Side-chain replacements in a nanobody directed at ribosomal protein uL23

The site on large ribosomal subunit protein uL23 from the Microgenomates group poses a mixed chemical problem. Nonpolar side chains lie among acidic and basic ones, across helix, strand and loop, so a binder must cover greasy surface while satisfying the polar groups beside it. Nothing here was measured: all structures and outcomes come from a predictive model.

Target sequence, possibly a single domain: MLLKAVITEKTMREAKDKRYTFAVTLASTKPEIKRLVENMFGVNVIKVQTLVMPGKSRRSRRMGAETRANDWKKAVVQINSKQSIDLWKKD

Starting nanobody: QVQLVESGGGSVQAGGSLRLSCAASGQISSITRMGWFRQAPGKEREGVAALLLEVRIAYYADSVKGRFTVSLDNAKNTVYLQMNSLKPEDTALYYCAALVPRRRGGELTSTYNYWGQGTQVTVSA

Backbone model:
């Protein structure tokens, strides 16, 4: 499973509605996404929503032909309203 | 339990480069996130970089973005911090930290709970 944040570290800290967006593999399931986010960030996940997104066409610089990126899964993860994702949180 | 040992600190002139290492040992399979922190004299310890180990995604503080790069060598259980274009303001004691998730009362901990001893970086003008 590959987890890539669609937003920057700064916008993760500033997410006031406690919803965070990630790009995940198509094979990722909601329970797997929940476990991963809880373990990596030390937060409680209350809801996971997923949507399959189409890959974009890109022009190849080297060959001059269009290529298409693979489809990906968008995951919107809602955490406990009393928590936040903070990568710098110390003891 | 997890032990972290930093190395690679030293003195360098502004514009120079250094690579810090953080060797992890012990129950390292429990680590989900590694971080680099720094503390200049008279200042609070601040975050520099974080690496989400399972997914290999790195995040950086704005002050070092574009100059610092974190990487992982799984075979050596070592996390590196490549520091380029160093400035006198980067002078600090640099710490490696690890997060091992633990439940207390049904809530996961979200703080770094293992720390190295630190390695000094000094950047002269």

Numbering is sequential along each chain and follows no antibody scheme. Each mutant is made from, and compared with, the incumbent, the best design so far.

Mutant 1. T32→N in CDR1 and T111→D in CDR3 rank far worse. In the incumbent, T32 hydrogen-bonds to the backbone of target N39, and T111 lies against target K89, K90 and D91. The mutant cannot be placed reliably. Aspartate might be repelled by target D91, but either replacement could be responsible.

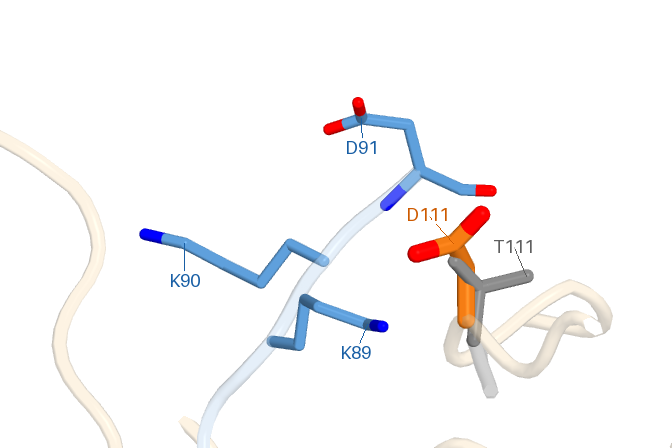
T111→D beside target K89, K90 and D91, with the old side chain gray, the new one orange and target residues blue. Here and below, any dashes link polar atoms that lie close in one sampled model; the text counts only contacts that most of the models share.

Mutant 2. A50→V in CDR2 with T109→S in CDR3 leaves predicted binding about the same. Valine keeps alanine's contact with target W88 and also reaches L87, while either residue at 109 only grazes target G42. Binder T111 loses target K89. Position 50 appears to have room for a slightly larger nonpolar group.

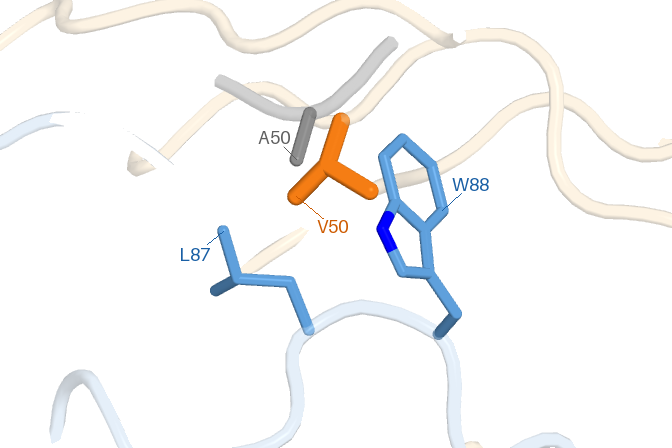
A50→V with target L87 and W88.

Mutant 3. R33→H in CDR1 and G106→Y in CDR3 are expected to hurt greatly. R33 hydrogen-bonds to the backbone of target M40 and L87, a span that histidine is probably too short to cover. G106 sits at the edge of target N44, where a ring might distort the loop. No dependable complex emerges to distinguish these explanations.

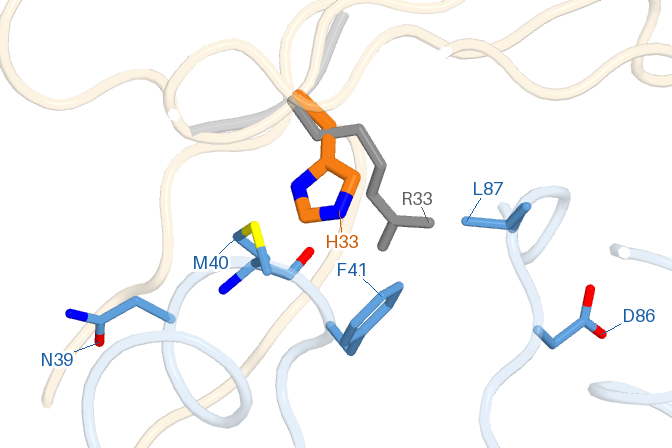
R33→H laid onto the incumbent's pose, near target M40, F41 and L87.

Mutant 4. With T32→H and, in CDR3, L108→S, predicted binding is much weaker. Histidine puts a ring where threonine fits against target N39, and serine removes the nonpolar bulk resting on target E38 and G42. Both are plausible costs, though the new pose is too uncertain to check.

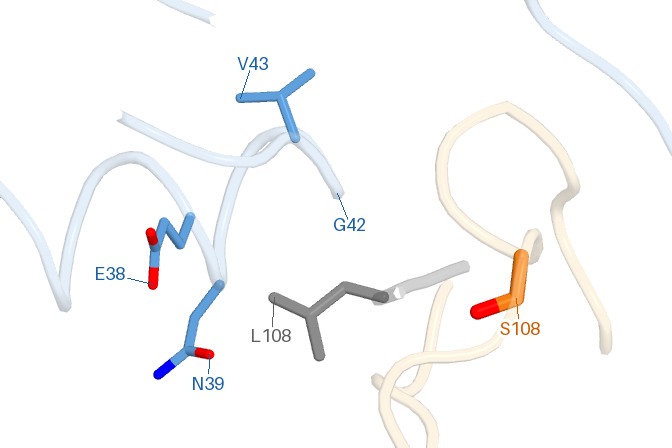
L108→S laid onto the incumbent's pose, near target E38 and G42.

Mutant 5. R33→S, Y59→F in CDR2 and R103→L in CDR3 are computed to be strongly unfavorable. Serine lacks arginine's reach to the target backbone. Phenylalanine removes the hydroxyl from a ring contacting target E9, M12 and L87, and R103 only brushes target N44. Without a trustworthy pose, the loss cannot be apportioned.

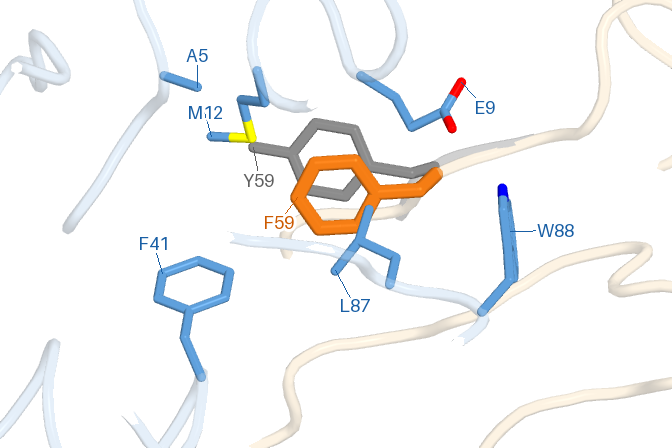
Y59→F laid onto the incumbent's pose, near target E9, M12 and L87.

Mutant 6. The CDR3 pair S110→E and T111→S ranks worse. S110 sits against target G42, where a long, charged side chain may fit poorly, and serine at 111 offers less surface to target K89, K90 and D91. The mutant's own contacts are uncertain.

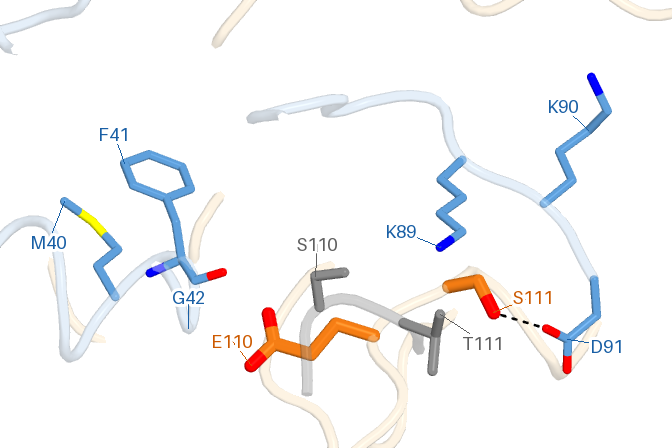
T111→S and S110→E near target G42, K89, K90 and D91.

Mutant 7. A50→T and L52→M, both in CDR2, make little difference to the ranking. Threonine still meets target W88, and methionine retains target F41 but loses M40. Binder V55 gains target L36, while T32 loses target N39 and R33 its nonpolar contact with target L87. The interface apparently absorbs these shifts.

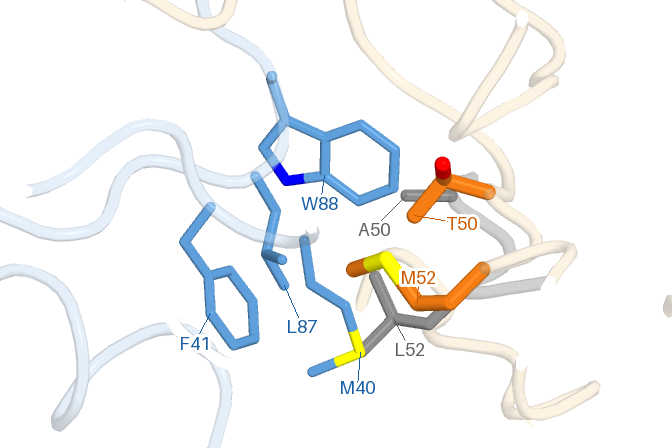
L52→M and A50→T with target M40, F41 and W88.

Mutant 8. I57→V in CDR2 and S110→G in CDR3 are expected to help, and this mutant becomes the incumbent. Valine gives up isoleucine's contact with target K4. Where serine merely touched target G42, glycine forms a backbone-to-backbone hydrogen bond, and binder R103 gains a salt bridge to target E38. Removing the side chain may let CDR3 settle closer, although its effect is not isolated.

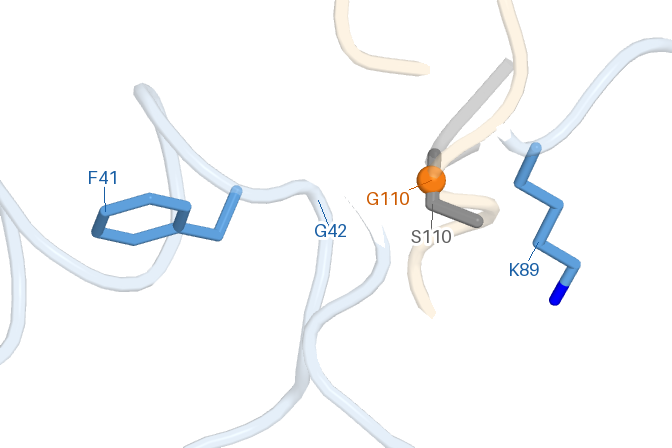
S110→G with target F41, G42 and K89.

Mutant 9. V57→I, Y59→R and G106→P make the design far less likely to bind, by the model, which finds no reliable placement. Isoleucine was already accommodated at 57, so the other replacements are likelier causes. Arginine removes the ring lying against target M12 and L87. Proline restricts a backbone that now hydrogen-bonds to target N44, and it lacks an amide hydrogen.

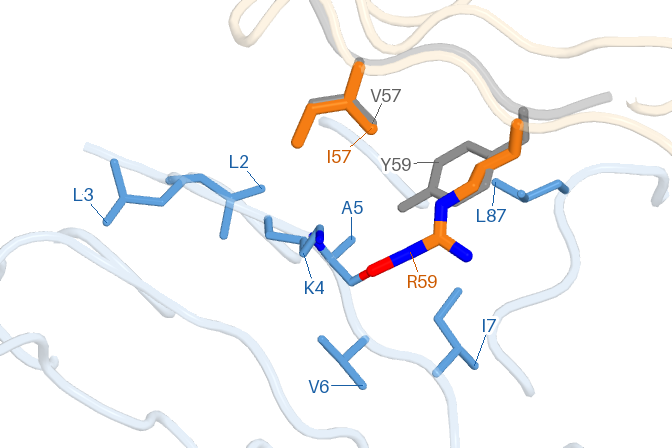
Y59→R and V57→I near target K4, A5 and L87.

Mutant 10. R33→Y with E54→D in CDR2 ranks far worse. Tyrosine cannot reproduce arginine's array of hydrogen-bond donors toward target M40 and L87. Aspartate keeps the charge of E54 but may fall short of its salt bridge to target R35 and its contact with L36. An unresolved pose leaves both ideas untested.

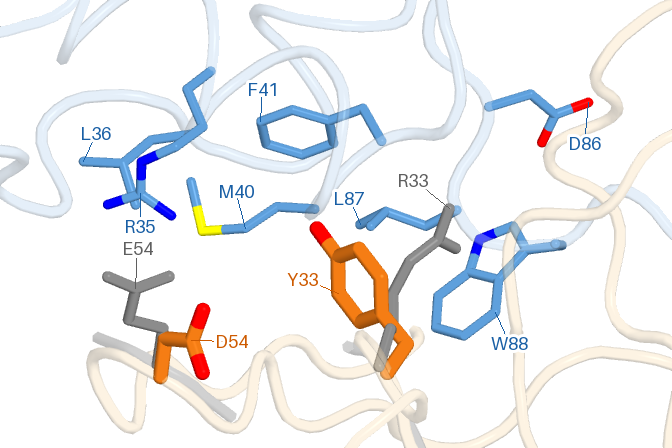
R33→Y and E54→D laid onto the incumbent's pose, near target R35, L36, M40 and L87.

Mutant 11. Predicted binding is weaker with G110→S and T111→Q. Serine hydrogen-bonds to target K89 and glutamine to the backbone of target D91, but the backbone pairing with target G42 disappears. So do the bonds from binder R33 to target L87 and binder L108 to target Q83. The new side-chain bonds seem not to repay these losses.

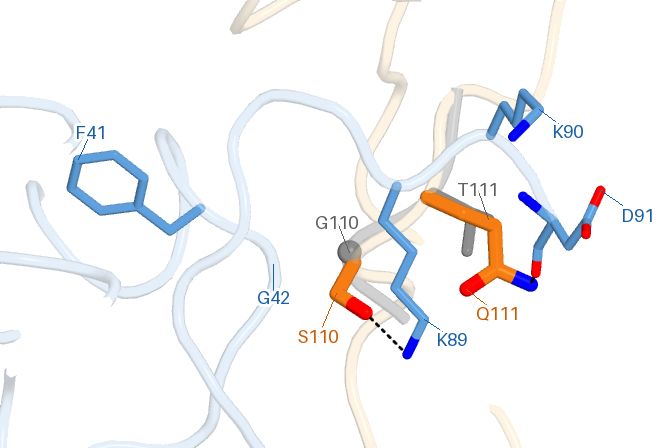
T111→Q and G110→S with target G42, K89, K90 and D91.

Mutant 12. E107→H and G110→R in CDR3 are computed to be unfavorable. Histidine loses glutamate's hydrogen bond to target N80. Arginine lies against target F41 and G42 without glycine's backbone bond, while binder T32 loses target N39 and R33 its bond to target L87. A side chain at 110 may hold the loop away from the target.

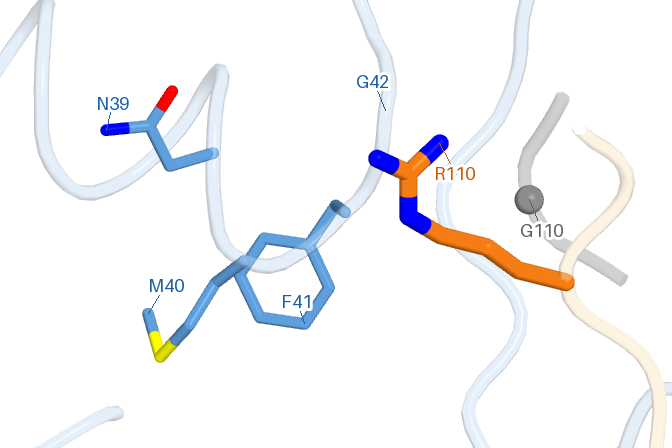
G110→R with target N39, F41 and G42.

Mutant 13. V55→I and Y59→H in CDR2, with P101→R in CDR3, are expected to hurt badly. Isoleucine adds bulk against target L3 and M40, histidine offers target M12 and L87 a smaller, more polar ring, and arginine displaces a rigid proline resting on target N39. The resulting complex is too poorly defined to single out a cause.

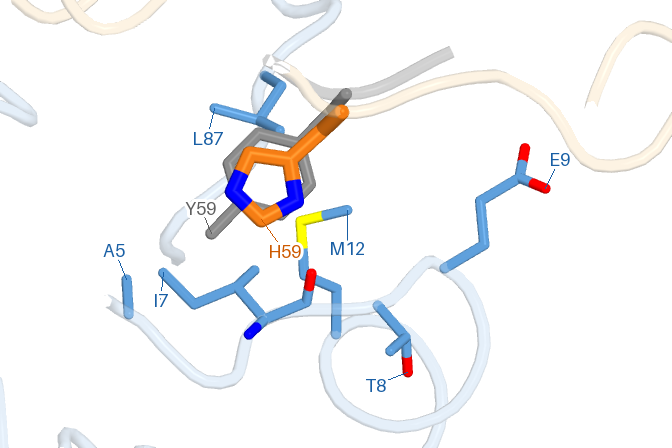
Y59→H near target E9, M12 and L87.

Mutant 14. L99→F and T109→K in CDR3 rank better and are carried forward. Leucine scarcely reached target N39, whereas phenylalanine covers target M40, F41 and G42, a surface suited to an aromatic ring. Lysine, like threonine, only skims target G42. Binder A50 gains target L87 and L108 gains target N44, although R33 loses target L87 and Y112 its backbone pairing with target K89. The ring is a plausible but unproven source of the gain.

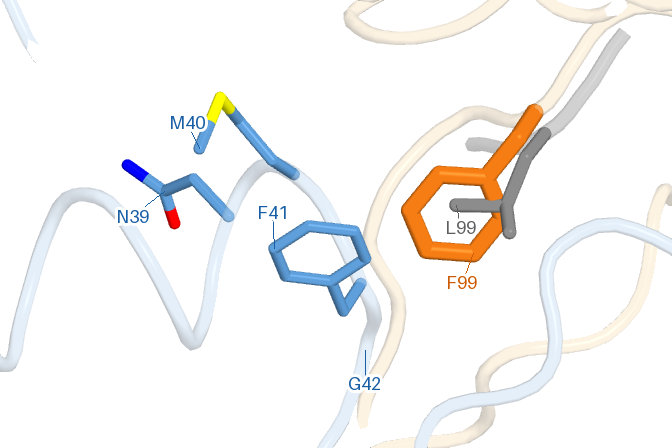
L99→F with target N39, M40, F41 and G42.

Mutant 15. I28→T in CDR1, L53→V in CDR2 and T111→G strengthen predicted binding, giving a new incumbent. Positions 28 and 53 make no lasting target contact before or after. Glycine surrenders threonine's hydrogen bond to target D91 and most of its contact with target K89 through D91. Neighboring binder Y112, however, now rests on target W88 and pairs backbones with K89 and D91, perhaps because the loop is freer. Binder R45 and A50 lose side-chain contact with target K90 and L87, respectively.

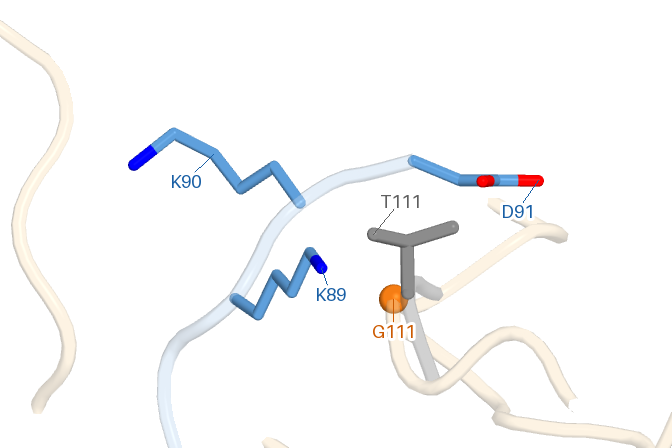
T111→G with target K89, K90 and D91.

Mutant 16. T32→S, K109→L and G111→Q are computed to be roughly neutral. Serine preserves the hydroxyl and the bond to target N39, and position 109 remains peripheral. Glutamine restores contact with target K89 through D91, and binder R45 and A50 regain their lost contacts. Backbone bonds from binder G110 to target G42 and Y112 to target D91 vanish, so gains and losses may cancel.

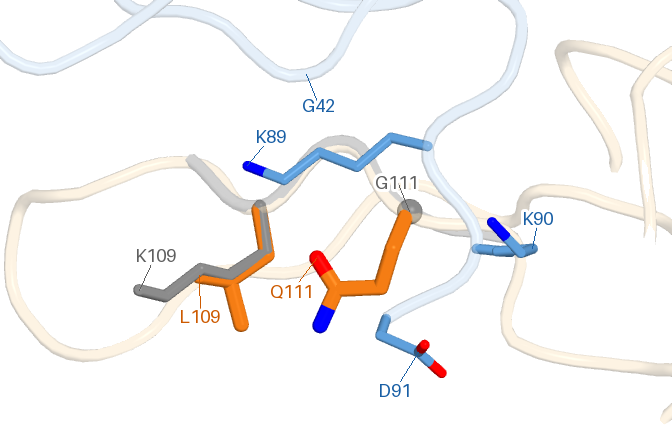
G111→Q and K109→L with target G42, K89, K90 and D91.

Mutant 17. The design is less likely to bind, by the model, with A50→E and L108→F. Phenylalanine keeps leucine's contacts with target E38, G42, V43, N44 and Q83. Glutamate reaches target L87 and hydrogen-bonds to the backbone of W88, but binder Y112 loses its bond to target L87 and V55 its contact with target M40. Burying a charge beside nonpolar residues may be the cost, since valine and threonine were tolerated here.

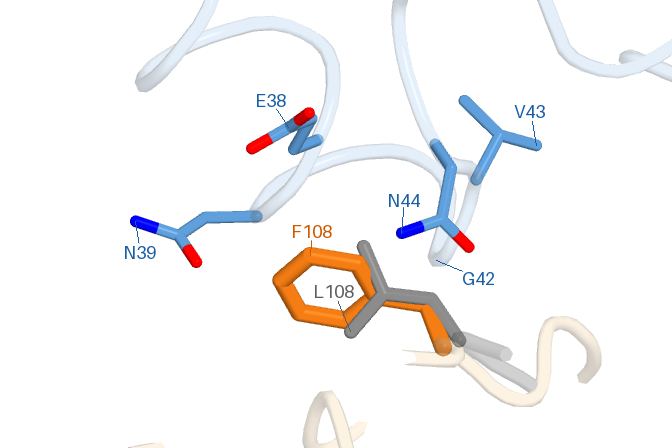
L108→F with target E38, G42, V43 and N44.

Mutant 18. R33→F, G106→T and K109→S rank far worse and yield no credible pose. Phenylalanine has no donor to replace arginine's bond to target M40, and threonine may strain the backbone that meets target N44. Serine at 109 was tolerated earlier, making it the least likely cause.

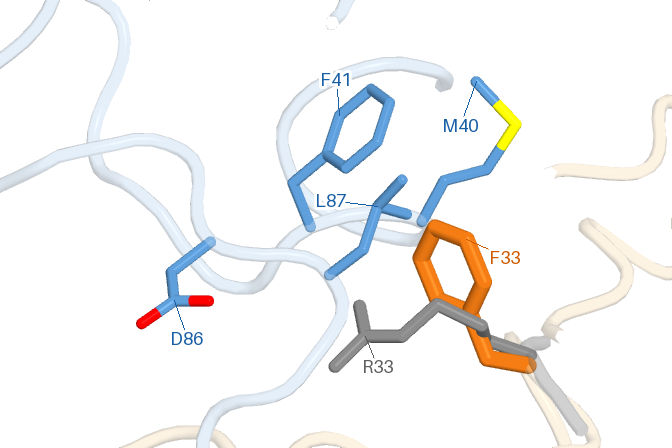
R33→F laid onto the incumbent's pose, near target M40, F41 and L87.

Mutant 19. F99→L and E107→L leave the ranking essentially unchanged. Leucine at 99 makes only faint contact with target N39 through G42, and 107 stays marginal near target N44 and Q83. Binder R33 regains target L87 and R45 rests on target K90 again, while L108 loses side-chain contact with target N44. The aromatic ring therefore seems dispensable in this setting.

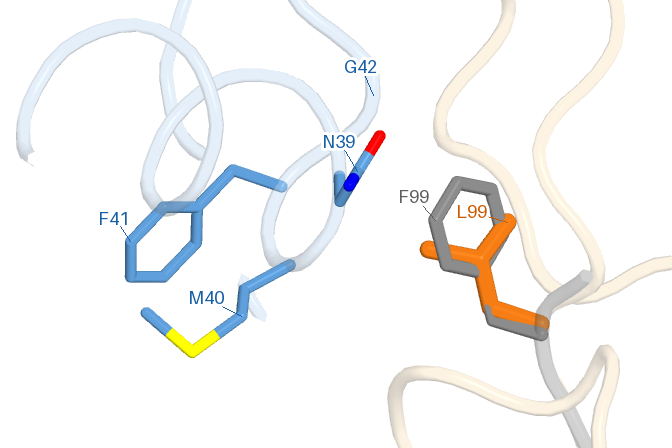
F99→L with target N39, M40, F41 and G42.

The best design is mutant 15, carrying I28→T, L53→V, I57→V, L99→F, T109→K, S110→G and T111→G. It ranks far better than the start, and its predicted interface is moderately confident.

Final sequence: QVQLVESGGGSVQAGGSLRLSCAASGQTSSITRMGWFRQAPGKEREGVAALLVEVRVAYYADSVKGRFTVSLDNAKNTVYLQMNSLKPEDTALYYCAAFVPRRRGGELKGGYNYWGQGTQVTVSA

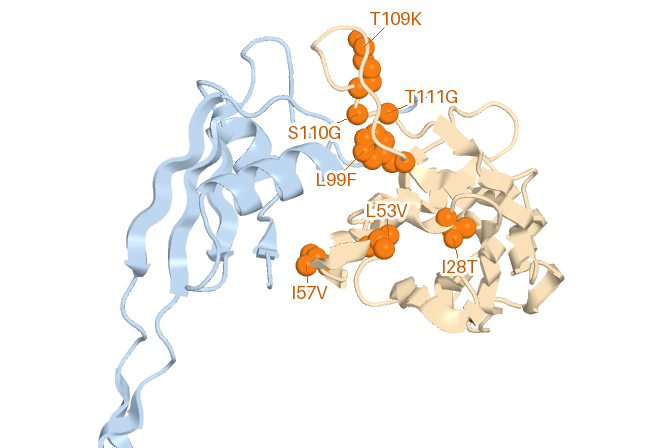
The final complex, with the target pale blue, the binder pale orange and side chains that differ from the start as orange spheres.

The predictions favor a binder that hydrogen-bonds to the target's exposed backbone and covers the adjacent nonpolar surface. In CDR3, they favor glycine at 106, 110 and 111, leucine at 108 and tyrosine at 112, an arrangement that bonds to target G42, N44, Q83, L87, K89 and D91. Target M40 and F41 suit nonpolar side chains at binder 52, 55 and 99, while target W88 takes a small uncharged residue at 50 and the framework's F37. A small hydroxyl side chain at 32 serves target N39, and binder E54 and R103 complement target R35 and E38. Position 109 is permissive.

The predictions argue against replacing binder R33, Y59 or G106, since every mutant that does so ranks far worse. They also disfavor larger residues at 32 and 110, serine at 108 and an acid at 50. Because every replacement is tested alongside others, these preferences for individual positions remain inferences.